A binding site that mixes hydrocarbon with charge poses a chemical problem: a partner must cover the nonpolar side chains closely enough to displace water, without stranding the polar groups beside them. The site on ribonuclease VapC from Neisseriaceae was of this kind, a largely helical surface where leucine, valine and proline lay among lysine, arginine and amide side chains. A 65-residue minibinder was edited against it one position at a time, and each mutant was compared with the working design, the best obtained up to that point. All structures and changes in binding were computed, and none was confirmed by measurement.

The target sequence was: MKYLLDTNTISHIFKKNPIATAHLVNQPREHIAVSSVAFAEICYGLAKKPEATTLQRTAQLFFQQVQILPFNQDIAQSYGTFRAHLEKTGKNLSPLDMMIAAHADSLGLILVSNDQAFHQIDGLQVVDWTIAV

The starting binder was: MSNRERLVAAFDEALRREDLSREDKFGVAILADILLGEEIEELPEEEAEELRARLRRWIERFRRQ

Predicted complex (target, then binder):
């Protein structure tokens, strides 16, 4: 396990972004993880568009190929500390983004995101798969 | 290069790697079929036939026996 994908990175792959797709397919399957929080966001987006049958099929097959990591009790406790500290430093992230960042940080995973806000978090490793290698 | 050509190149490169398992490569072939399959209906028939044949070959090469 090496990379935790954020929701936007997954969306880039679904939209056939060739740079993000190239990064993904060059990794062993065992290196790729998705937080159950990001999966929940994708599930919500899919539920809003039941008629998007190609997107539904793409998502189904994609999530069969990667590991979905539970946001369990230990991660939730780490998130509480992580968020409290982040708010004291004035960082402005959505609660869902903070959950995904805390999930990556707690497990020592590299967060895959193109959102520059994550770079403000000390100690969090972030890479951007929308940029060519 | 077009977006389709960049995707084909990315899939082809990944499927040539020796450090990815057969199971990993089957997953790549399935993803290629999904993402590139939508492009086929918009292609001239000759290019569409070539792409269909490529996608089928990729899947069959790495299908679990």
């Amino acid at each position: 396990m090496k990379y935790l994908l954020d929701t936007n990175t997954i969306s880039h792959i679904f939209k056939k972004n060739p740079i993000a797709t190239a990064h993904l397919v060059n990794q062993p399957r065992e290196h790729i993880a998705v937080s159950s929080v990001a999966f929940a966001e994708i599930c919500y987006g899919l539920a809003k568009k039941p008629e998007a049958t190609t997107l539904q099929r793409t998502a189904q097959l994609f999530f069969q190929q990667v590991q979905i990591l539970p946001f369990n009790q230990d991660i939730a406790q780490s998130y509480g500390t992580f968020r409290a500290h982040l708010e004291k430093t004035g960082k402005n992230l959505s609660p869902l983004d903070m959950m995904i960042a805390a999930h990556a940080d707690s497990l020592g995973l590299i967060l895959v995101s193109n959102d520059q806000a994550f770079h403000q978090i000390d100690g969090l490793q972030v890479v951007d798969w929308t940029i060519a290698v | 290069m077009s977006n389709r050509e960049r995707l084909v190149a990315a899939f082809d490169e990944a499927l040539r790697r020796e450090d990815l398992s057969r199971e990993d490569k089957f997953g790549v072939a399935i993803l290629a079929d999904i993402l590139l399959g939508e492009e086929i209906e918009e292609l001239p028939e000759e290019e569409a036939e070539e792409l269909r044949a490529r996608l089928r070959r990729w899947i069959e090469r790495f299908r679990r026996q």

The binder's first helix lay along target residues Lys16 to Val25, and the following loop passed the target's Asn26 and Pro28. Its second helix ran from the target's Arg29, past Leu61 and Thr58, back to Lys16.

The first mutant carried Val28Leu, in the binder's second helix, where valine rested against the target's Val25. Following this edit, the complex was predicted to be far less stable. The mutant could not be placed reliably on the target. Leucine reaches further than valine and branches one carbon later, so it may have been too long for the space.

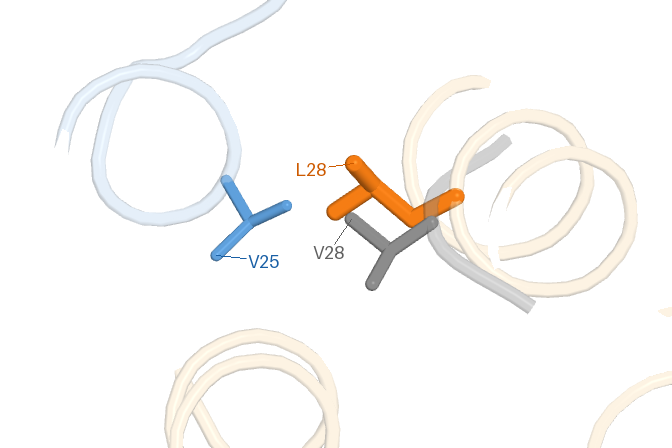
Val28Leu beside the target's Val25, with the old side chain in gray, the new one in orange and target residues in blue. Dashes in these pictures mark polar contacts in a single prediction; the text goes by what most predictions agree on, which may be fewer bonds.

Gly27Phe added a side chain at the neighbouring position, where glycine only grazed the target's Gln65. Our model estimated that the edit greatly boosted binding, and the mutant became the working design. The ring lay against the target's Arg29, Leu61, Phe62 and Gln65, probably filling a space that glycine had left empty. Replacing a flexible glycine may also have steadied the helix.

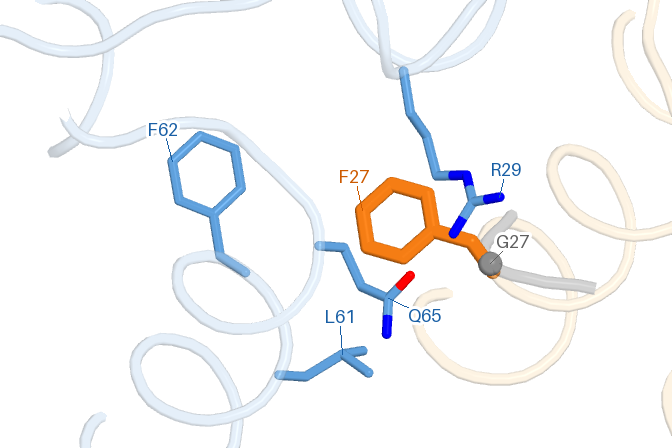
Gly27Phe with the target's Arg29, Leu61, Phe62 and Gln65.

Further along that helix, Glu38Gln neutralized a residue that formed a salt bridge with the target's Lys16 and touched its Thr54. The edit was predicted to leave a much weaker binder and was discarded. Glutamine still touched Thr54 and made hydrogen bonds to the target's Lys16 and Thr58, but these apparently could not replace a charge pair. Elsewhere, the salt bridge from binder Asp24 to target Arg29 was lost, as were some contacts with the target's Leu61.

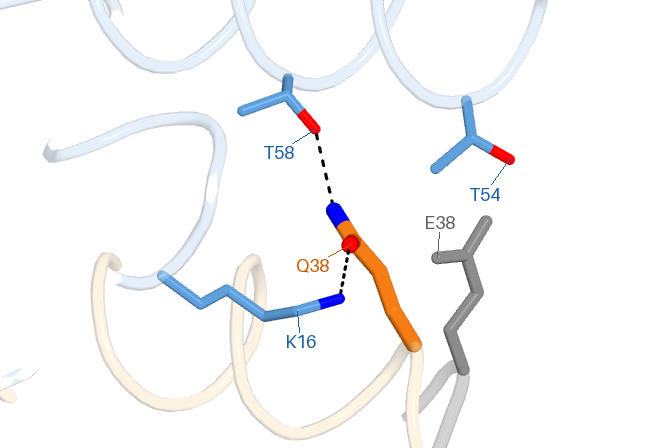
Glu38Gln with the target's Lys16, Thr54 and Thr58.

Val28Thr exchanged a methyl group for a hydroxyl on the valine facing the target's Val25. The computed verdict was an improvement, and the edit joined Phe27 in the working design. Threonine kept the Val25 contact, while the binder's Leu20 now also reached the target's Asn26. Since threonine shares valine's compact shape and leucine does not, size seemed to matter here, although the contacts did not explain the advantage of the hydroxyl.

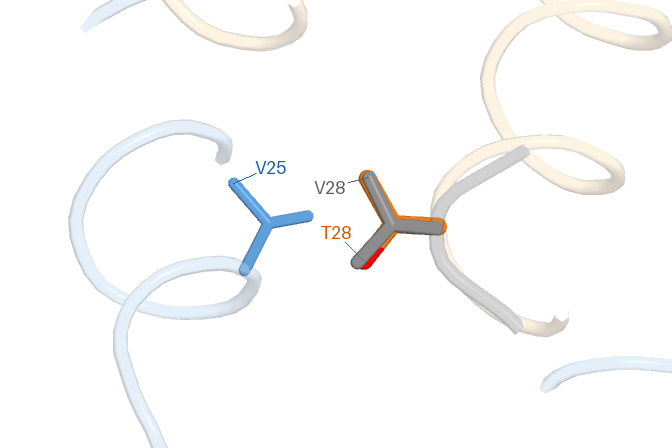
Val28Thr beside the target's Val25.

In the first helix, Ala10Arg replaced a methyl group that sat against the target's Ala22. Checked in silico, it looked like a severe downgrade and was not kept. No dependable binding arrangement emerged. Facing alanines let helices approach closely, and there was probably no room between them for a long, charged side chain.

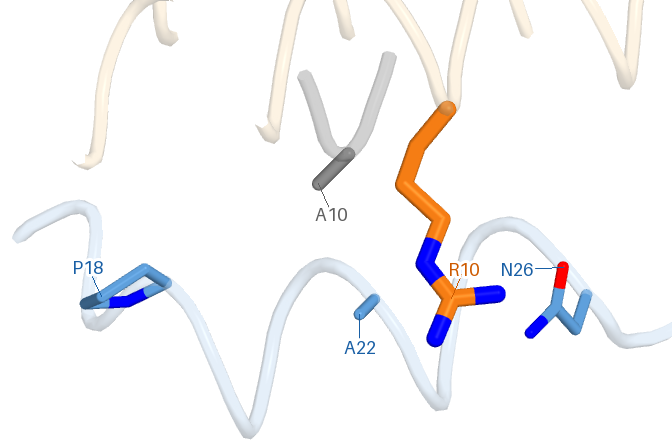
Ala10Arg with the target's Pro18, Ala22 and Asn26.

One turn earlier, Leu7Phe altered a residue nestled among the target's Lys16, Pro18 and Thr21. With this edit the modelled complex was far less stable, so leucine stayed. The mutant's position on the target was uncertain. Both residues are hydrophobic, which suggested a problem of shape: a broad, rigid ring may not have fitted where leucine did.

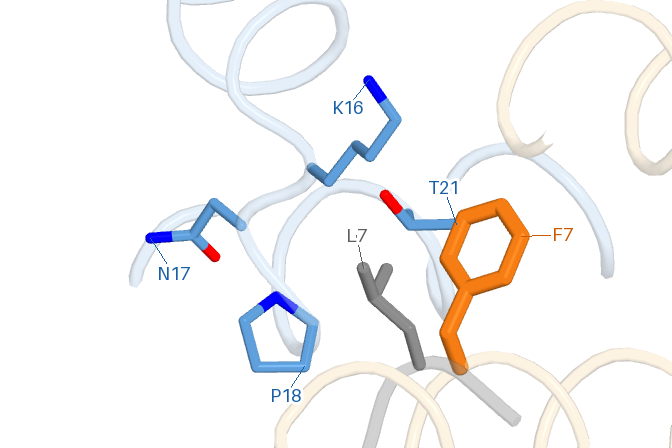
Leu7Phe with the target's Lys16, Asn17, Pro18 and Thr21.

Phe11Ile, also in the first helix, replaced a ring that covered the target's Thr21 and Val25. The model estimated sharply diminished binding, and the edit was dropped. Isoleucine lost Thr21 and scarcely reached Val25, and the hydrogen bond from binder Asn3 to the backbone of target Lys16 disappeared. The shorter side chain probably left this patch poorly covered and loosened the seating of the helix.

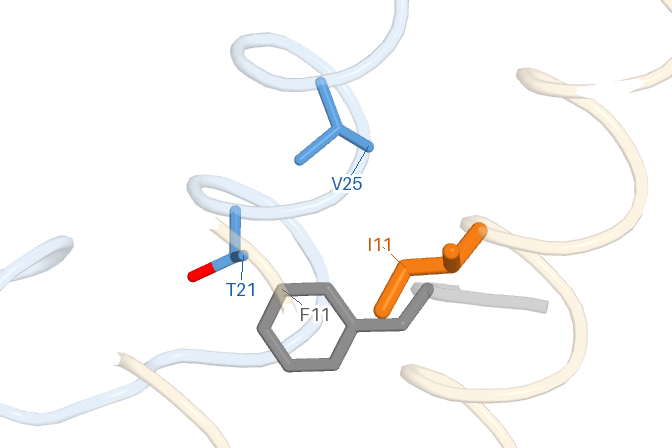
Phe11Ile with the target's Thr21 and Val25.

In the binder's loop, Arg17Thr shortened a side chain that leaned on the target's Asn26. This probably left a weaker binder, though the prediction was not decisive, and arginine was retained. Threonine made no lasting contact with the target, presumably because it lacked the reach. A new contact between binder Leu20 and target Gln27 did not appear to compensate.

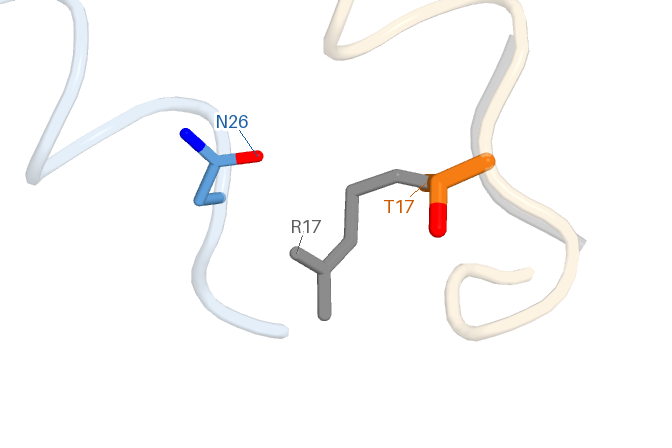
Arg17Thr near the target's Asn26.

Asp24Glu lengthened an acid early in the second helix. The aspartate touched the target's Pro28 and held its Arg29 through both a salt bridge and a hydrogen bond to the backbone. The prediction was a major impairment, and the working design stood. No trustworthy complex was obtained. With the charge unchanged, the likely cause was geometric, since an extra methylene would displace the carboxylate from the point where it met both backbone and side chain.

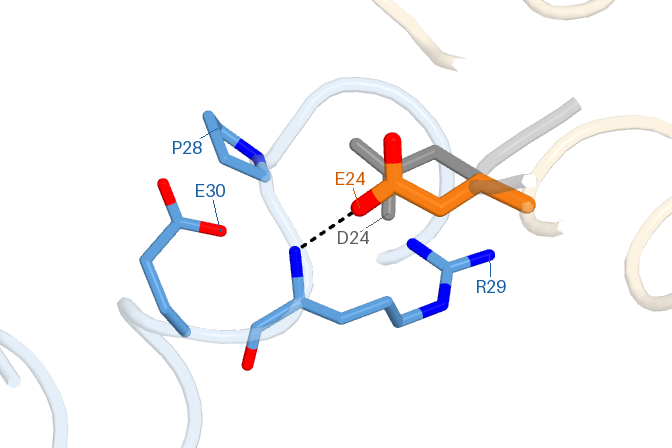
Asp24Glu with the target's Pro28, Arg29 and Glu30.

Glu38Ile put hydrocarbon in place of the acid that paired with the target's Lys16 and, in the working design, formed a hydrogen bond to its Thr54. In silico this looked like a large downgrade, and it was set aside. Isoleucine touched Thr54 but made neither polar interaction, and the binder's Asp24 again lost its salt bridge. Together with the glutamine mutant, this pointed to a need for negative charge at position 38.

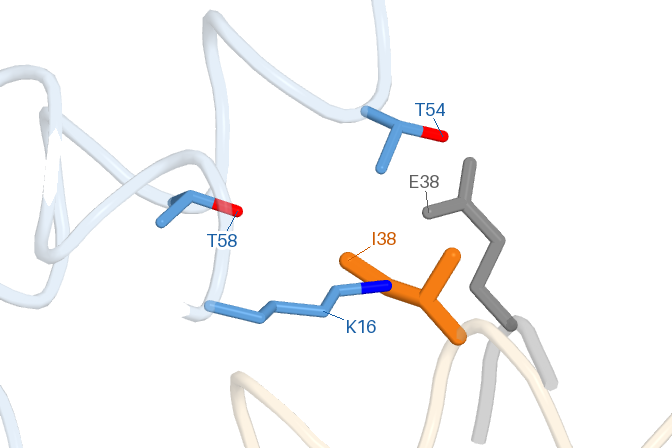
Glu38Ile with the target's Lys16, Thr54 and Thr58.

Phe27Leu replaced the ring lying against the target's Arg29, Leu61 and Gln65. Afterwards the complex was predicted to be about equally stable, and phenylalanine remained in the working design. Leucine lost Leu61 but kept the other contacts, and its backbone formed a hydrogen bond to Gln65. The target's Arg29 gave up salt bridges with the binder's Glu23 and Asp24 while gaining a hydrogen bond from its Thr28. These changes may have offset one another, and an aromatic ring seemed unnecessary.

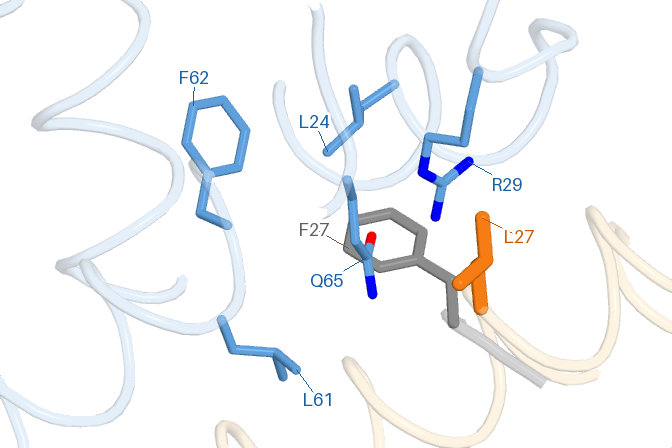
Phe27Leu with the target's Leu24, Arg29, Leu61, Phe62 and Gln65.

Arg17Phe introduced a ring at the loop position that met the target's Asn26. By our model's estimate it greatly diminished binding, and it was not adopted. The mutant found no well-defined place on the target. Taken with the threonine mutant, this suggested that bulk alone was not enough, and that arginine's flexible chain and polar tip suited the target's amide.

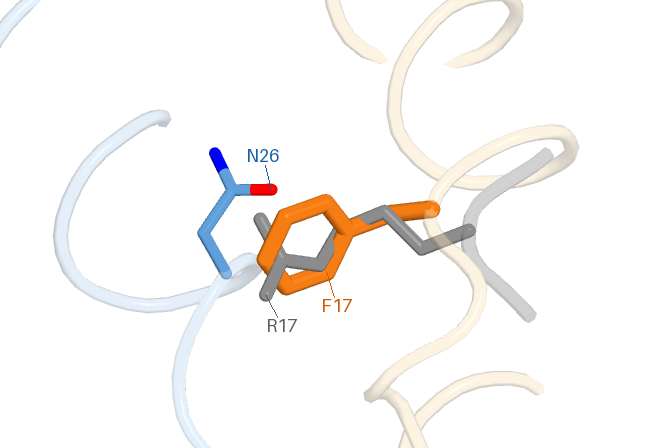
Arg17Phe, with the mutant superimposed on the working design's pose, near the target's Asn26.

Ala14Trp enlarged a small first-helix residue in contact with the target's Val25. The edit left a far weaker binder in the prediction, so alanine was kept. The structure of the complex could not be assigned with confidence. As at position 10, the surfaces probably lay too close for a large side chain.

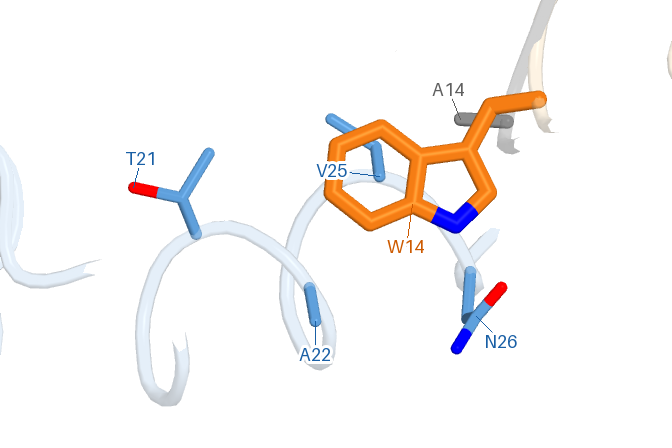
Ala14Trp with the target's Thr21, Ala22, Val25 and Asn26.

Leu20Tyr changed the loop residue that lay against the target's Asn26 and Pro28. The computed effect was a marked impairment, and the edit was rejected. Without a reliable model of the complex the cause remained uncertain, but the longer, stiffer tyrosine may have kept the two loops from settling together.

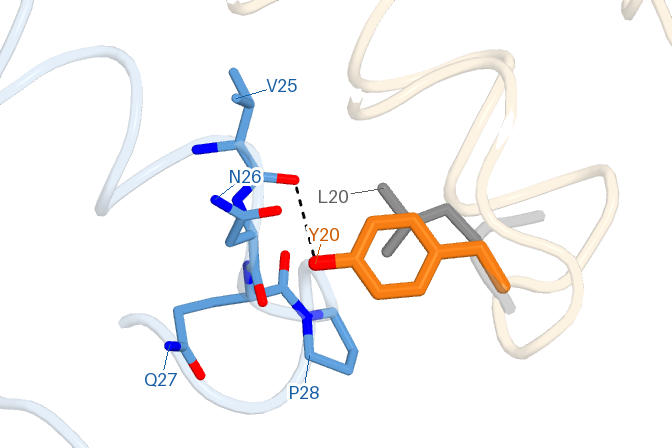
Leu20Tyr with the target's Val25, Asn26, Gln27 and Pro28.

Leu35Met concerned a second-helix residue that touched the target's Lys16 and held it by a hydrogen bond from the binder's backbone. Examined in silico, it looked like an upgrade, and it joined Phe27 and Thr28 in the working design. Methionine preserved both interactions and extended to the target's Ile13 and Thr21. Its unbranched, flexible chain probably reached nonpolar surface that leucine could not. Elsewhere, binder Arg17 gained a hydrogen bond to the backbone of target Asn26, while binder Glu23 lost its salt bridge to target Arg29.

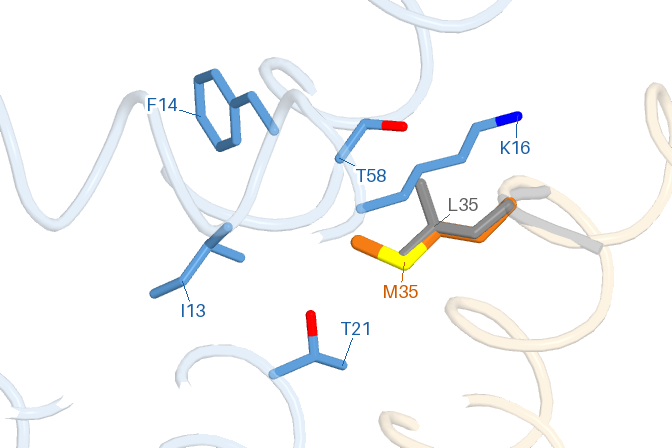
Leu35Met with the target's Ile13, Phe14, Lys16, Thr21 and Thr58.

Phe27His put a smaller, more polar ring in place of the one touching the target's Arg29, Leu61 and Gln65. Following the edit, the computed complex was about as stable as before, and the working design was unchanged. Histidine retained only Gln65. The binder's Thr28 gained a hydrogen bond to the target's Arg29, but its Asp24 salt bridge and Arg17 contacts were lost. The contacts did not readily explain this tolerance, although the series suggested that having a substantial side chain here mattered more than its identity.

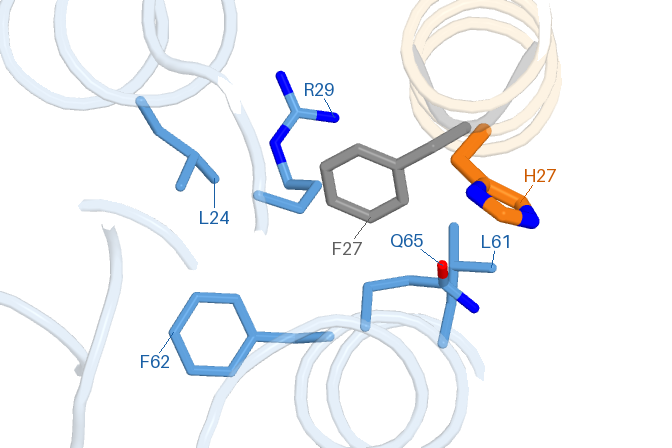
Phe27His with the target's Leu24, Arg29, Leu61, Phe62 and Gln65.

Leu7Val shortened the first-helix residue set among the target's Lys16, Pro18 and Thr21. The model estimated a steep fall in binding, and leucine was retained. Valine kept Lys16 and Pro18 but no longer reached Thr21, and the binder's Met35 lost contact with the target's Ile13. Since the larger phenylalanine had also fared badly, this hollow appeared closely matched to leucine.

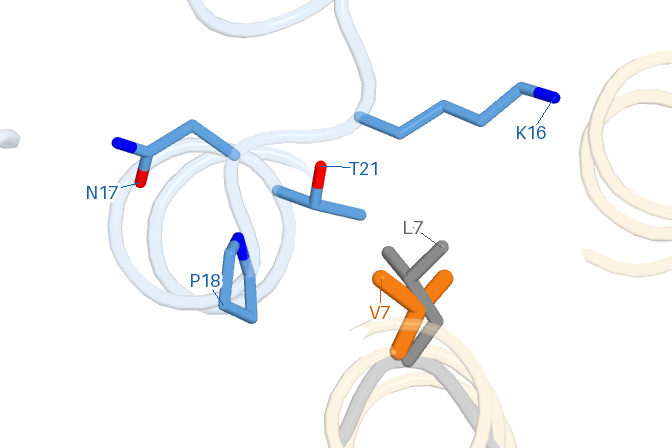
Leu7Val with the target's Lys16, Asn17, Pro18 and Thr21.

The best design overall carried Gly27Phe, Val28Thr and Leu35Met, all in the second helix. It was predicted to bind far better than the starting binder, with a confidently modelled interface.

Its sequence was: MSNRERLVAAFDEALRREDLSREDKFFTAILADIMLGEEIEELPEEEAEELRARLRRWIERFRRQ

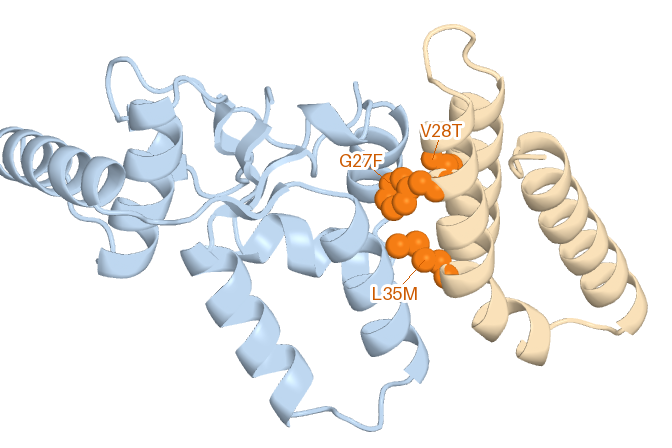
The final complex, with the target in pale blue, the binder in pale orange and the side chains that differ from the start as orange spheres.

Overall, the predictions favored a close nonpolar fit over the target's Pro18, Thr21, Ala22 and Val25. On the binder, this meant leucine at position 7, phenylalanine at 11, small residues at 10 and 14, and a compact side chain at 28, preferably threonine. Added reach was rewarded at 35, where methionine met the target's Ile13, and at 27, where phenylalanine improved on glycine and leucine or histidine served about as well. Binder Ile30, Leu31 and Ile34 covered the target's Leu61 but were not varied.

Around this core, the predictions favored glutamate at binder position 38 for the target's Lys16, the shorter aspartate at 24 for its Arg29, and arginine at 17 and leucine at 20 along its Asn26 and Pro28. They disfavored added bulk at 7, 10, 14, 20 and 28, shorter side chains at 7 and 11, a ring or probably a short residue at 17, a longer acid at 24, and loss of the charge at 38.